# Substitutions in a 72-residue minibinder against an MXAN-0049 domain protein

The target is Immunity MXAN-0049 protein domain-containing protein, from Bacteria.

Target sequence: MSKYNDQYYIVFENYDENTLYLKPQKHSAMRDYEYTKLSGGEPMFFENCYRDEDLSRGMARPIKQAHMSNAYPVISDSLKQSLGSIENEYFQIYPGVIVDDKDKYHDDYWVFNIFEEMDVLNLEKCRIDDFEPDEEEHSISEYYLDIDKMSAIPEKERLVFMPKYTDYPHVMVHEKVVKAFKKHNVDTLNFVKVSDWVMGLQFVES

Starting binder sequence: MSKKEYKDALDEIFDDLARALKRSGNYDPDTDEYTDKMLDLHRIGRKLVRHGAPDEEIDEILEEMIEIVRRY

The predicted pose of the binder on its target:
Amino acid sequence: MSKYNDQYYIVFENYDENTLYLKPQKHSAMRDYEYTKLSGGEPMFFENCYRDEDLSRGMARPIKQAHMSNAYPVISDSLKQSLGSIENEYFQIYPGVIVDDKDKYHDDYWVFNIFEEMDVLNLEKCRIDDFEPDEEEHSISEYYLDIDKMSAIPEKERLVFMPKYTDYPHVMVHEKVVKAFKKHNVDTLNFVKVSDWVMGLQFVES
Amino acid sequence: MSKKEYKDALDEIFDDLARALKRSGNYDPDTDEYTDKMLDLHRIGRKLVRHGAPDEEIDEILEEMIEIVRRY
């Protein structure tokens, strides 16, 4: 087993009835983030994914220190400061704004934008469903973080990444990043060790 | 359909399924069958996007995923 599989965690939403789930507003969604480093211009804008349903039910989901928008964390300025310098050449923390259900702007937020994937897997040791040698991306059910590839990257440059070669990547974060989230009482996200992960776990873990 | 457009749709569908299962309040004995089918459909849809298939074929896969979610 790779020692790095115990040091890194997959991040996804805590799917309970009170968790605020975000989506980018239309003009932000069209900005091709996830594939391009963002620069200049306005921040990304996010809103409650289920705004109309929540309003019709009289529900209010509290804005907390971190929320998921699709695959990416959106975090408070306080949490960002606690994380310190974690950006790398494939990943930036970009300004974000949460527009709440009362149209109030919360402009002290940031989004993780991972615009390049990192080559960190040992595909021969991953569990791959229906391996196809001519395909670049694979359906990986269980990951193996390659020891030589990981050790060749300084720790400060691999604190947050998306792994290359999977057809459905999740954000992976170093245990130091998880500790910062937990210190801020983040209960809106789940963190599962890579060693404990199997694709599909997000549907049964809550 | 671009990789980004497909991934955005897929993320919404997977999250909707997870929320629907949570809202049900109980584990459905057939949940593993439905989640396995969802992942199989994703493999098909991802291949279609990668190989530049017509939007109609990709949309059929996404609609089948949405039908799984609607069971809850």

Every structure here is modelled, and every effect on binding is a computer's forecast; nothing has been measured.

## Alanine in place of Lys3

We begin near the start of the binder's first helix. Lys3 only grazes Tyr35 and Glu137 of the target, and alanine replaces it. This substitution is expected to hurt, so the starting design remains the running best. The model finds no placement of the variant it can trust, so there are no new contacts to read. Alanine removes a positive charge near Glu137, but contacts this slight do not really explain the result.

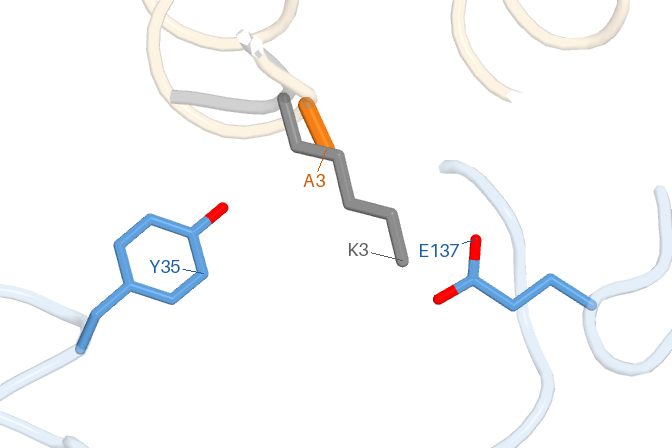
Alanine in place of Lys3 (old side chain gray, new one orange, target residues blue), laid onto the earlier pose near target Tyr35 and Glu137. Here and below, any dashes link polar atoms that lie close in one sampled model; some don't hold up in repeat predictions, and the text doesn't count them.

## Serine in place of Arg43, glutamate in place of Arg46

Now the second helix. Binder Arg43 forms a salt bridge with target Asp129 and packs against Ser139. Binder Arg46 pairs with target Glu137 and rests on Asp167. Serine goes in at 43 and glutamate at 46. Together they are expected to hurt, and the running best stays. Again the variant has no reliable pose. A likely reason is charge: two positive side chains leave an acidic patch and a negative one arrives. The pair cannot tell us which matters more.

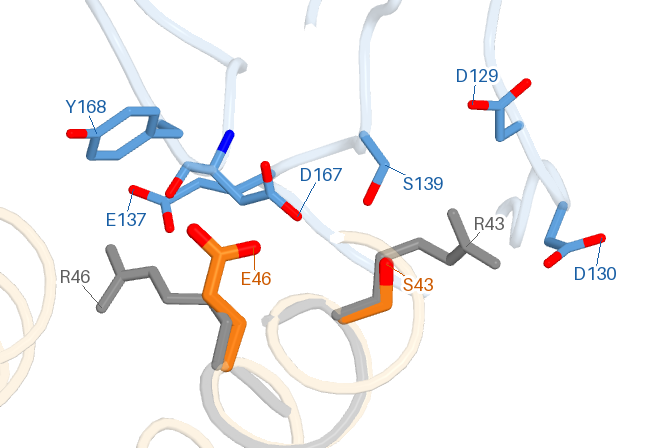
Serine in place of Arg43 and glutamate in place of Arg46, laid onto the earlier pose, with target Asp129, Asp130, Glu137, Ser139, Asp167 and Tyr168.

## Tyrosine in place of Arg50

Further along the same helix, binder Arg50 makes a salt bridge with target Glu135. Tyrosine takes its place, alone this time. The change is expected to hurt, and the starting design is kept. No dependable pose comes back, so the new contacts are unknown. Tyrosine is neutral and cannot replace the ion pair, which probably accounts for at least part of the loss.

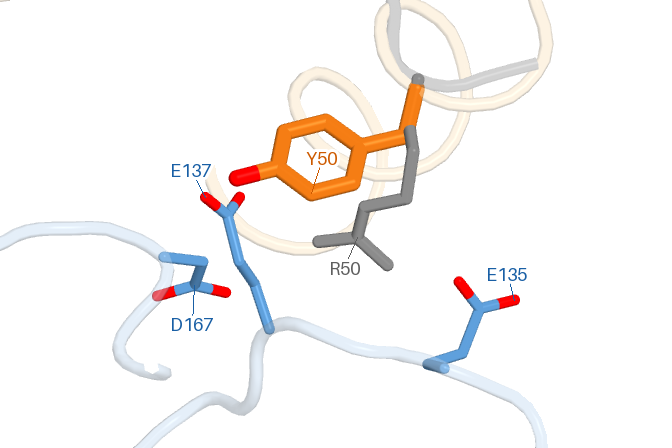
Tyrosine in place of Arg50, laid onto the earlier pose, with target Glu135, Glu137 and Asp167.

## Isoleucine in place of Leu10

Back on the first helix, Leu10 packs against target Tyr168. Isoleucine is a conservative swap, and it is expected to make little difference; the running best does not change. Isoleucine still packs on Tyr168, though neighboring Asp11 of the binder loses its hydrogen bond to that tyrosine. The two side chains are similar in size and equally greasy, which fits a near tie.

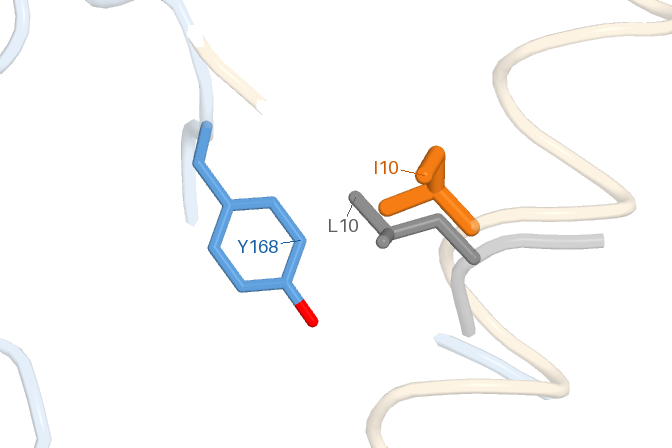
Isoleucine in place of Leu10, beside target Tyr168.

## Arginine in place of Lys4, lysine in place of Leu21

Both positions are on the first helix. Lys4 packs on target Tyr35, while Leu21 has only a marginal contact with target Phe203. Arginine enters at 4 and lysine at 21. The pair is expected to leave binding about where it was, and it is not carried forward.

Yet the contacts look richer. Arg4 keeps Tyr35, adds a salt bridge with target Asp32 and hydrogen-bonds to the backbone of Tyr33. Lys21 packs on Phe203 and hydrogen-bonds to its backbone. Binder Phe14 gains target Met199, while Asp11 gives up Asn70. The contacts do not explain why these additions bring no predicted gain.

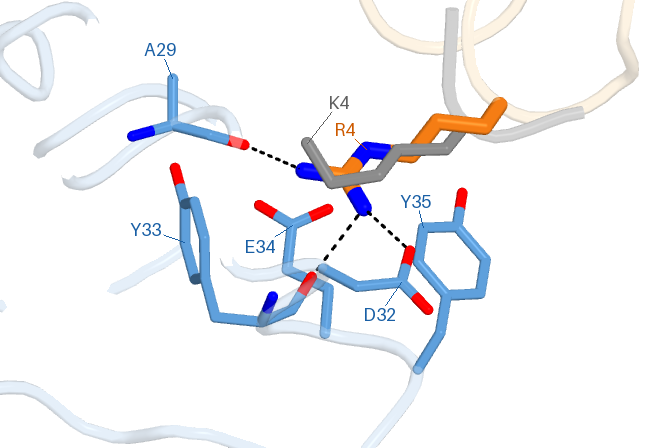
Arginine in place of Lys4, with target Ala29, Asp32, Tyr33, Glu34 and Tyr35.

## Glutamine in place of Arg46

Here position 46 is tested by itself. In the running best, still the starting design, Arg46 has its salt bridge with target Glu137 and its packing on Asp167. Glutamine is expected to hurt, and the arginine stays. The variant lacks a trustworthy pose. Glutamine is polar but uncharged, so losing the attraction to those acids is a plausible cause.

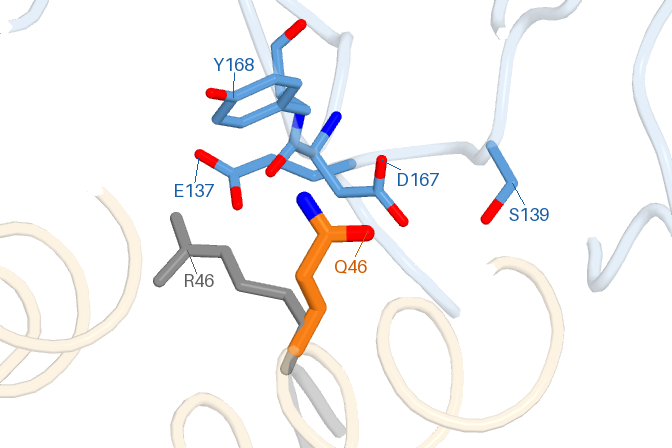
Glutamine in place of Arg46, laid onto the earlier pose, with target Glu137, Ser139, Asp167 and Tyr168.

## Arginine in place of Asp11, isoleucine in place of Phe14

These two sit on the first helix, one turn apart. Asp11 packs on target Asn70 and hydrogen-bonds to Tyr168; Phe14 packs on target Tyr168 and Phe203. The substitutions are arginine at 11 and isoleucine at 14. Together they are expected to help, and this design becomes the running best.

Arg11 packs on Asn70, Ala71 and Tyr168 and hydrogen-bonds to the backbone of Pro169. Ile14 keeps both of its aromatic partners. Elsewhere, binder Lys7 pairs with target Glu137 and Arg46 with Asp167. Arg43 trades its contacts with Asp129 and Ser139 for packing on Asp130, and Leu39 loses Met199. The longer arginine probably reaches more of the target, but the two substitutions are not separated.

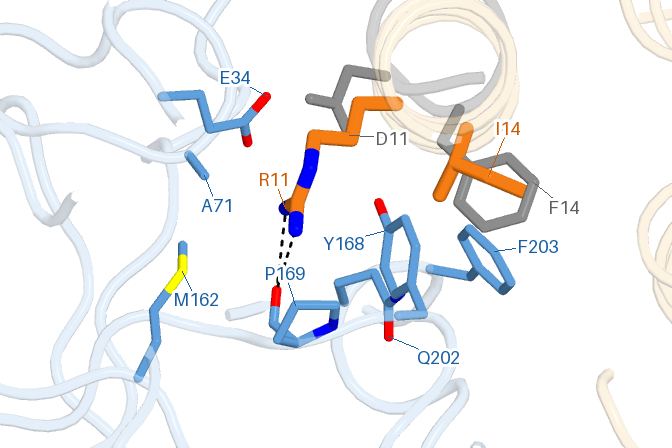
Arginine in place of Asp11 and isoleucine in place of Phe14, with target residues including Ala71, Tyr168, Pro169 and Phe203.

## Histidine in place of Lys22

Near the end of the first helix, Lys22 packs on target Tyr15. Histidine replaces it, with nothing else altered. It is expected to help, and the histidine is carried forward.

His22 keeps Tyr15 and adds packing on target Phe203, Val204 and Ser206, plus hydrogen bonds to the backbone of Gln202, Phe203 and Glu205. Binder Lys4 now pairs with Asp32. Asp15 exchanges its contacts with Tyr15 for a hydrogen bond to Tyr168, and Leu10 lets go of Tyr168. Histidine is both aromatic and polar, so it can stack and hydrogen-bond here, a likely source of the gain.

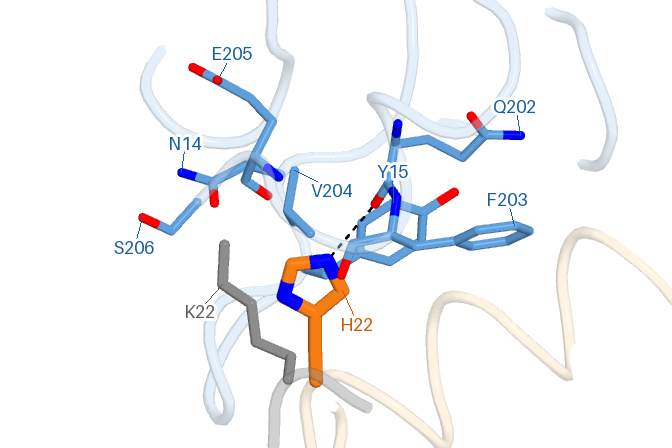
Histidine in place of Lys22, with target residues including Tyr15, Gln202, Phe203, Val204 and Glu205.

## Leucine in place of Lys4, tyrosine in place of Arg50

Tyrosine returns at 50, now in the new background and alongside leucine at 4. Lys4 has its salt bridge with target Asp32 and packs on Tyr35; Arg50 pairs with and packs on target Glu135. This design is expected to hurt badly, and the running best holds. There is no confident placement to inspect. Both substitutions remove a positive charge that faces an acid, which may be the trouble. Their shares are unknown, although tyrosine at 50 also looks unfavorable alone in the starting design.

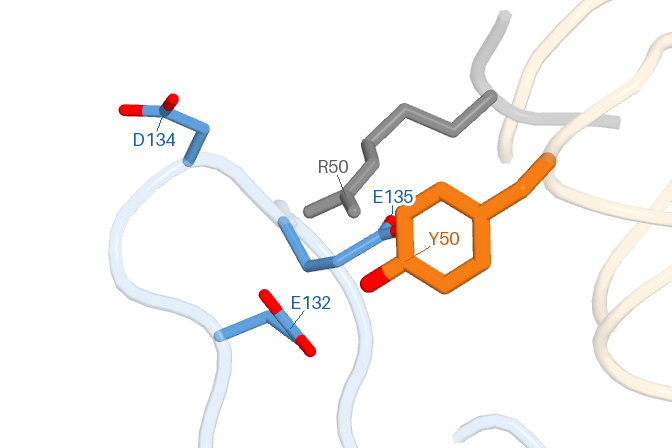
Tyrosine in place of Arg50, laid onto the earlier pose, with target Glu132, Asp134 and Glu135.

## Tyrosine in place of Arg11, leucine in place of Ala18

Arg11 packs on target Ala71 and Tyr168 and hydrogen-bonds to the backbone of Pro169. Ala18, a small residue on the same helix, packs on target Tyr15 and Phe203. Tyrosine and leucine take their places. The combination is expected to hurt severely, so neither is kept. With no reliable pose, the cause stays open. One possibility is that leucine is too bulky where alanine already touches the target.

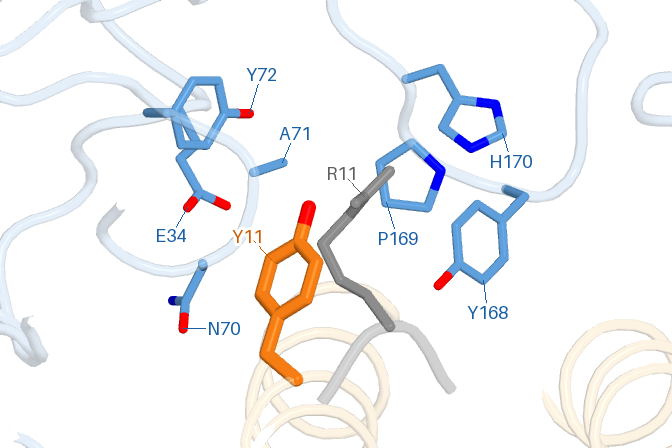
Tyrosine in place of Arg11, with target residues including Asn70, Ala71, Tyr168 and Pro169.

## Arginine in place of Lys4, serine in place of Arg46

Two familiar positions return together. Lys4 pairs with target Asp32 and packs on Tyr35. Arg46 now hydrogen-bonds to target Ser139 and pairs with Asp167. Arginine goes in at 4, serine at 46. This design is expected to help greatly, and it becomes the running best.

Arg4 simply keeps the lysine's contacts, while Ser46 retains only packing on Asp167. Binder Ala18 gains Gln202, Arg19 gains a hydrogen bond to Tyr50, and Arg23 comes near the like-charged Arg61. His22 loses Phe203 and its backbone hydrogen bond to Glu205. These contacts do not explain so large a gain. Nor can we credit either substitution, since neither is tried alone in this background.

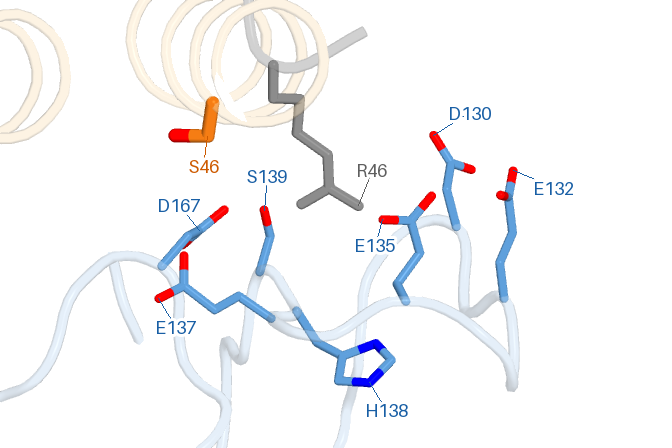
Serine in place of Arg46, with target residues including Asp130, Glu137, Ser139 and Asp167.

## Leucine in place of Lys7, phenylalanine in place of Ala18

Lys7 makes a salt bridge with target Glu137, and Ala18 packs on target Tyr15, Gln202 and Phe203. Leucine replaces the first, phenylalanine the second. Together they are expected to hurt badly, and the running best is unchanged.

Here the binder shifts on the target. Leu7 packs on Pro169, and Phe18 touches the same three residues as alanine did. Binder Lys3 picks up Glu117 and Glu137, but Arg11 and Asp15 lose Tyr168, and Leu17 loses Phe203. The larger ring at 18 may be forcing the shift, though the lost charge at 7 could contribute.

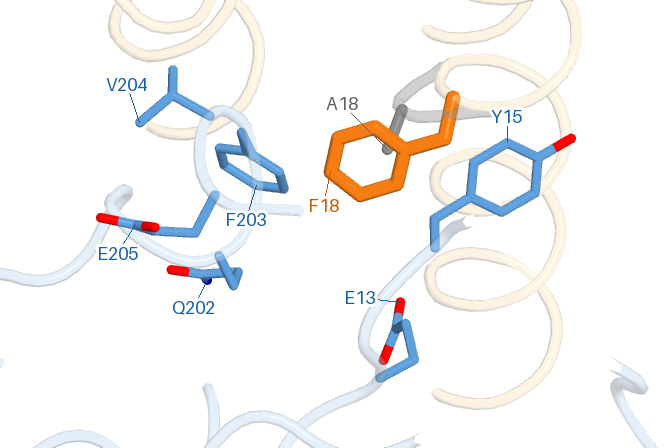
Phenylalanine in place of Ala18, with the old binder laid onto the new pose, near target residues including Tyr15, Gln202 and Phe203.

## Phenylalanine in place of Arg4, tyrosine in place of Leu39

Arg4 has its salt bridge with target Asp32 and its packing on Tyr35. Leu39, on the second helix, packs on target Met199 and Phe203. Phenylalanine enters at 4 and tyrosine at 39. The pair is expected to hurt, and is set aside.

Phe4 keeps Tyr35 but not the ion pair. Tyr39 actually gains: it keeps its partners, adds Gly200, and hydrogen-bonds to Gln202 and to the backbone of Gly200. Lys3 and Lys7 find new acidic partners, while Asp15 loses Tyr168 and Ala18 loses Gln202. The missing charge at 4 is a reasonable suspect, not a proven one.

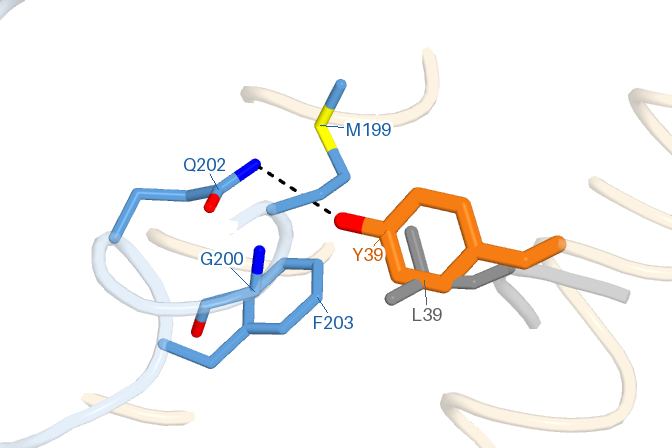
Tyrosine in place of Leu39, with target Met199, Gly200, Gln202 and Phe203.

## Phenylalanine in place of Tyr27

Tyr27 sits in the loop between the helices. It hydrogen-bonds to the backbone of target Phe203 and packs on Val204 and Glu205. Phenylalanine is expected to hurt, so tyrosine stays. The packing survives and the hydrogen bond disappears. Since the two side chains differ only by a hydroxyl, that lost bond is the likeliest reason.

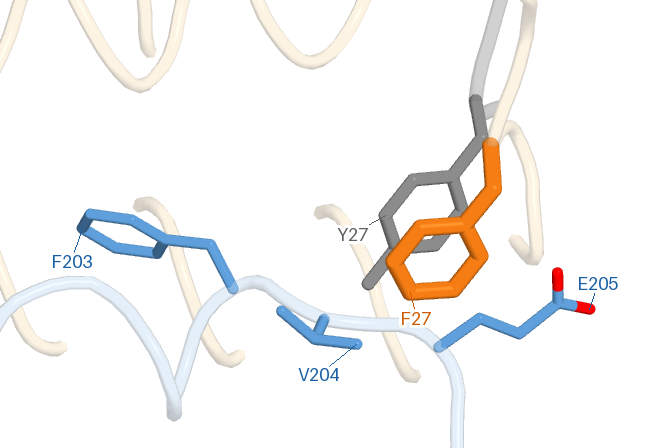
Phenylalanine in place of Tyr27, with target Phe203, Val204 and Glu205.

## Isoleucine in place of Arg4, methionine in place of Arg23

Arg4 again brings Asp32 and Tyr35. Arg23, late in the first helix, pairs with target Glu53 and packs on Glu17, despite having target Arg57 and Arg61 nearby. Isoleucine and methionine replace them. This design is expected to hurt, and both arginines remain.

Ile4 keeps only Tyr35; Met23 packs on Tyr21 and Tyr50 instead. His22 regains Glu205, but Arg19 loses its hydrogen bond to Tyr50 and Tyr27 its bond to the Phe203 backbone. Two salt bridges vanish at once, which probably matters, in unknown proportion.

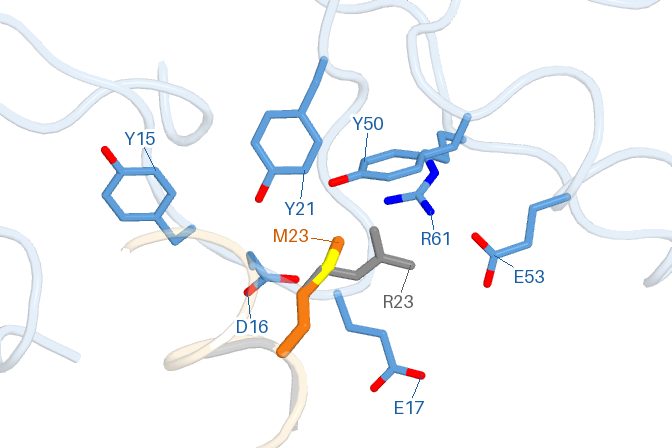
Methionine in place of Arg23, with target residues including Glu17, Tyr21, Tyr50, Glu53 and Arg61.

## Glutamine in place of His42, tyrosine in place of Arg43

On the second helix, His42 packs on target Asp167 and Tyr168. Arg43 pairs with target Asp130 and packs on Asp129 and Ser139. With glutamine at 42 and tyrosine at 43, the design is expected to hurt badly. The running best stands.

Gln42 hydrogen-bonds to Asp167 but loses Tyr168; Tyr43 keeps only packing on Asp130. Lys7 gains several contacts, while Tyr27 loses its backbone hydrogen bond. Losing the positive charge at 43 likely costs something, though the histidine's share is unresolved.

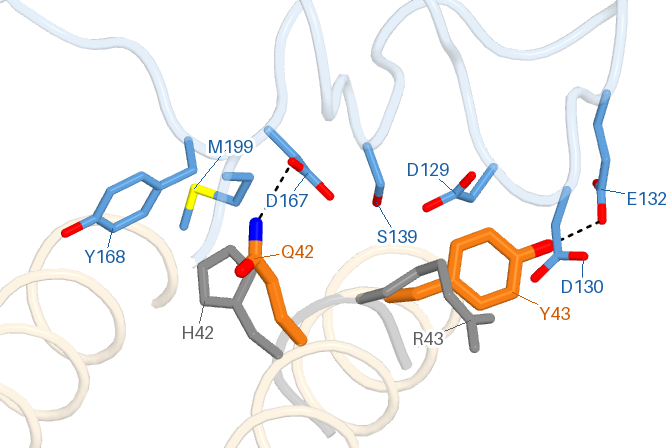
Tyrosine in place of Arg43 and glutamine in place of His42, with target residues including Asp129, Asp130, Ser139, Asp167 and Tyr168.

## Leucine in place of Arg19, arginine in place of His51

Arg19, in the first helix, pairs with target Glu13, packs on Tyr15, Tyr21 and Tyr50, and hydrogen-bonds to Tyr50. His51, on the second helix, hydrogen-bonds to target Glu135. Leucine goes in at 19, arginine at 51. The result is expected to hurt badly, and neither is adopted.

Leu19 keeps only Tyr15 and Tyr50. Arg51 gains salt bridges with Glu132 and Glu135, which evidently do not compensate in the model. Leucine cannot pair with Glu13, a likely part of the loss.

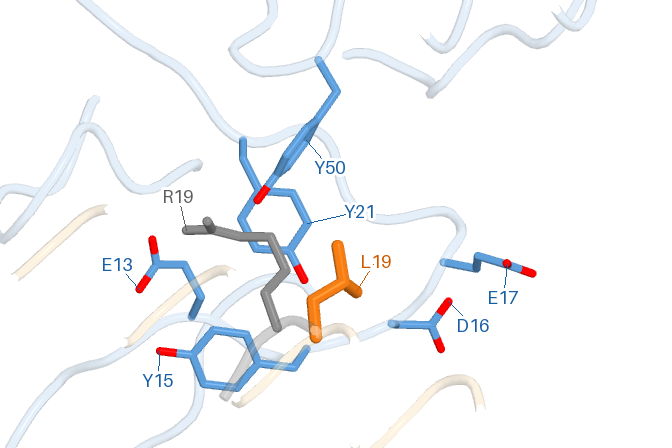
Leucine in place of Arg19, with target residues including Glu13, Tyr15, Tyr21 and Tyr50.

## The overall best design

The best design overall carries Arg4, Arg11, Ile14, His22 and Ser46. It is predicted to bind far better than the starting design, with a confidently modelled interface.

Final binder sequence: MSKREYKDALREIIDDLARALHRSGNYDPDTDEYTDKMLDLHRIGSKLVRHGAPDEEIDEILEEMIEIVRRY

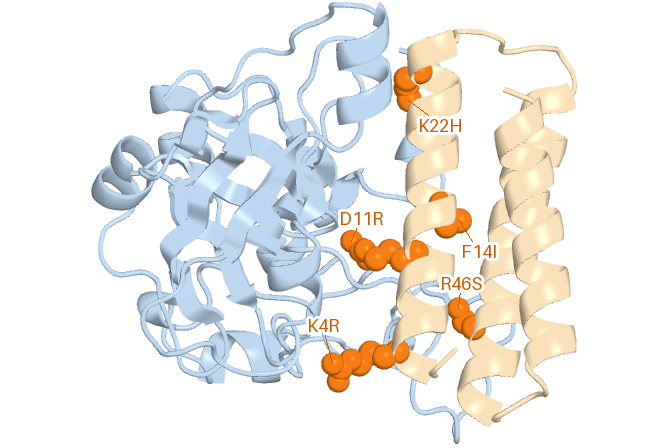
The whole final complex, target pale blue and binder pale orange, with side chains that differ from the start as orange spheres.

## What this target wants from a binder

The predictions favor positive side chains facing the target's many acids. Arg50 has the clearest support, because tyrosine there is unfavorable even alone. Arg4, Lys7, Arg19, Arg23 and Arg43 fit the same pattern, but their replacements were always tested in pairs. Position 46 is the caution: glutamine looks unfavorable in the starting design, yet serine sits in the best one, so its needs seem to depend on context.

Around target Tyr15 and the stretch from Gln202 to Glu205, the predictions favor side chains that pack and hydrogen-bond together: histidine at 22 and tyrosine at 27, each supported by a single substitution. Greasy residues suit the area near Tyr168 and Phe203, where position 10 accepts leucine or isoleucine and Ile14 belongs to a favorable pair.

What to avoid, then, is trading a paired charge for a neutral side chain, and probably enlarging Ala18, since both larger residues appear in badly predicted designs. And extra contacts alone are a poor guide: several designs gain them without any expected benefit.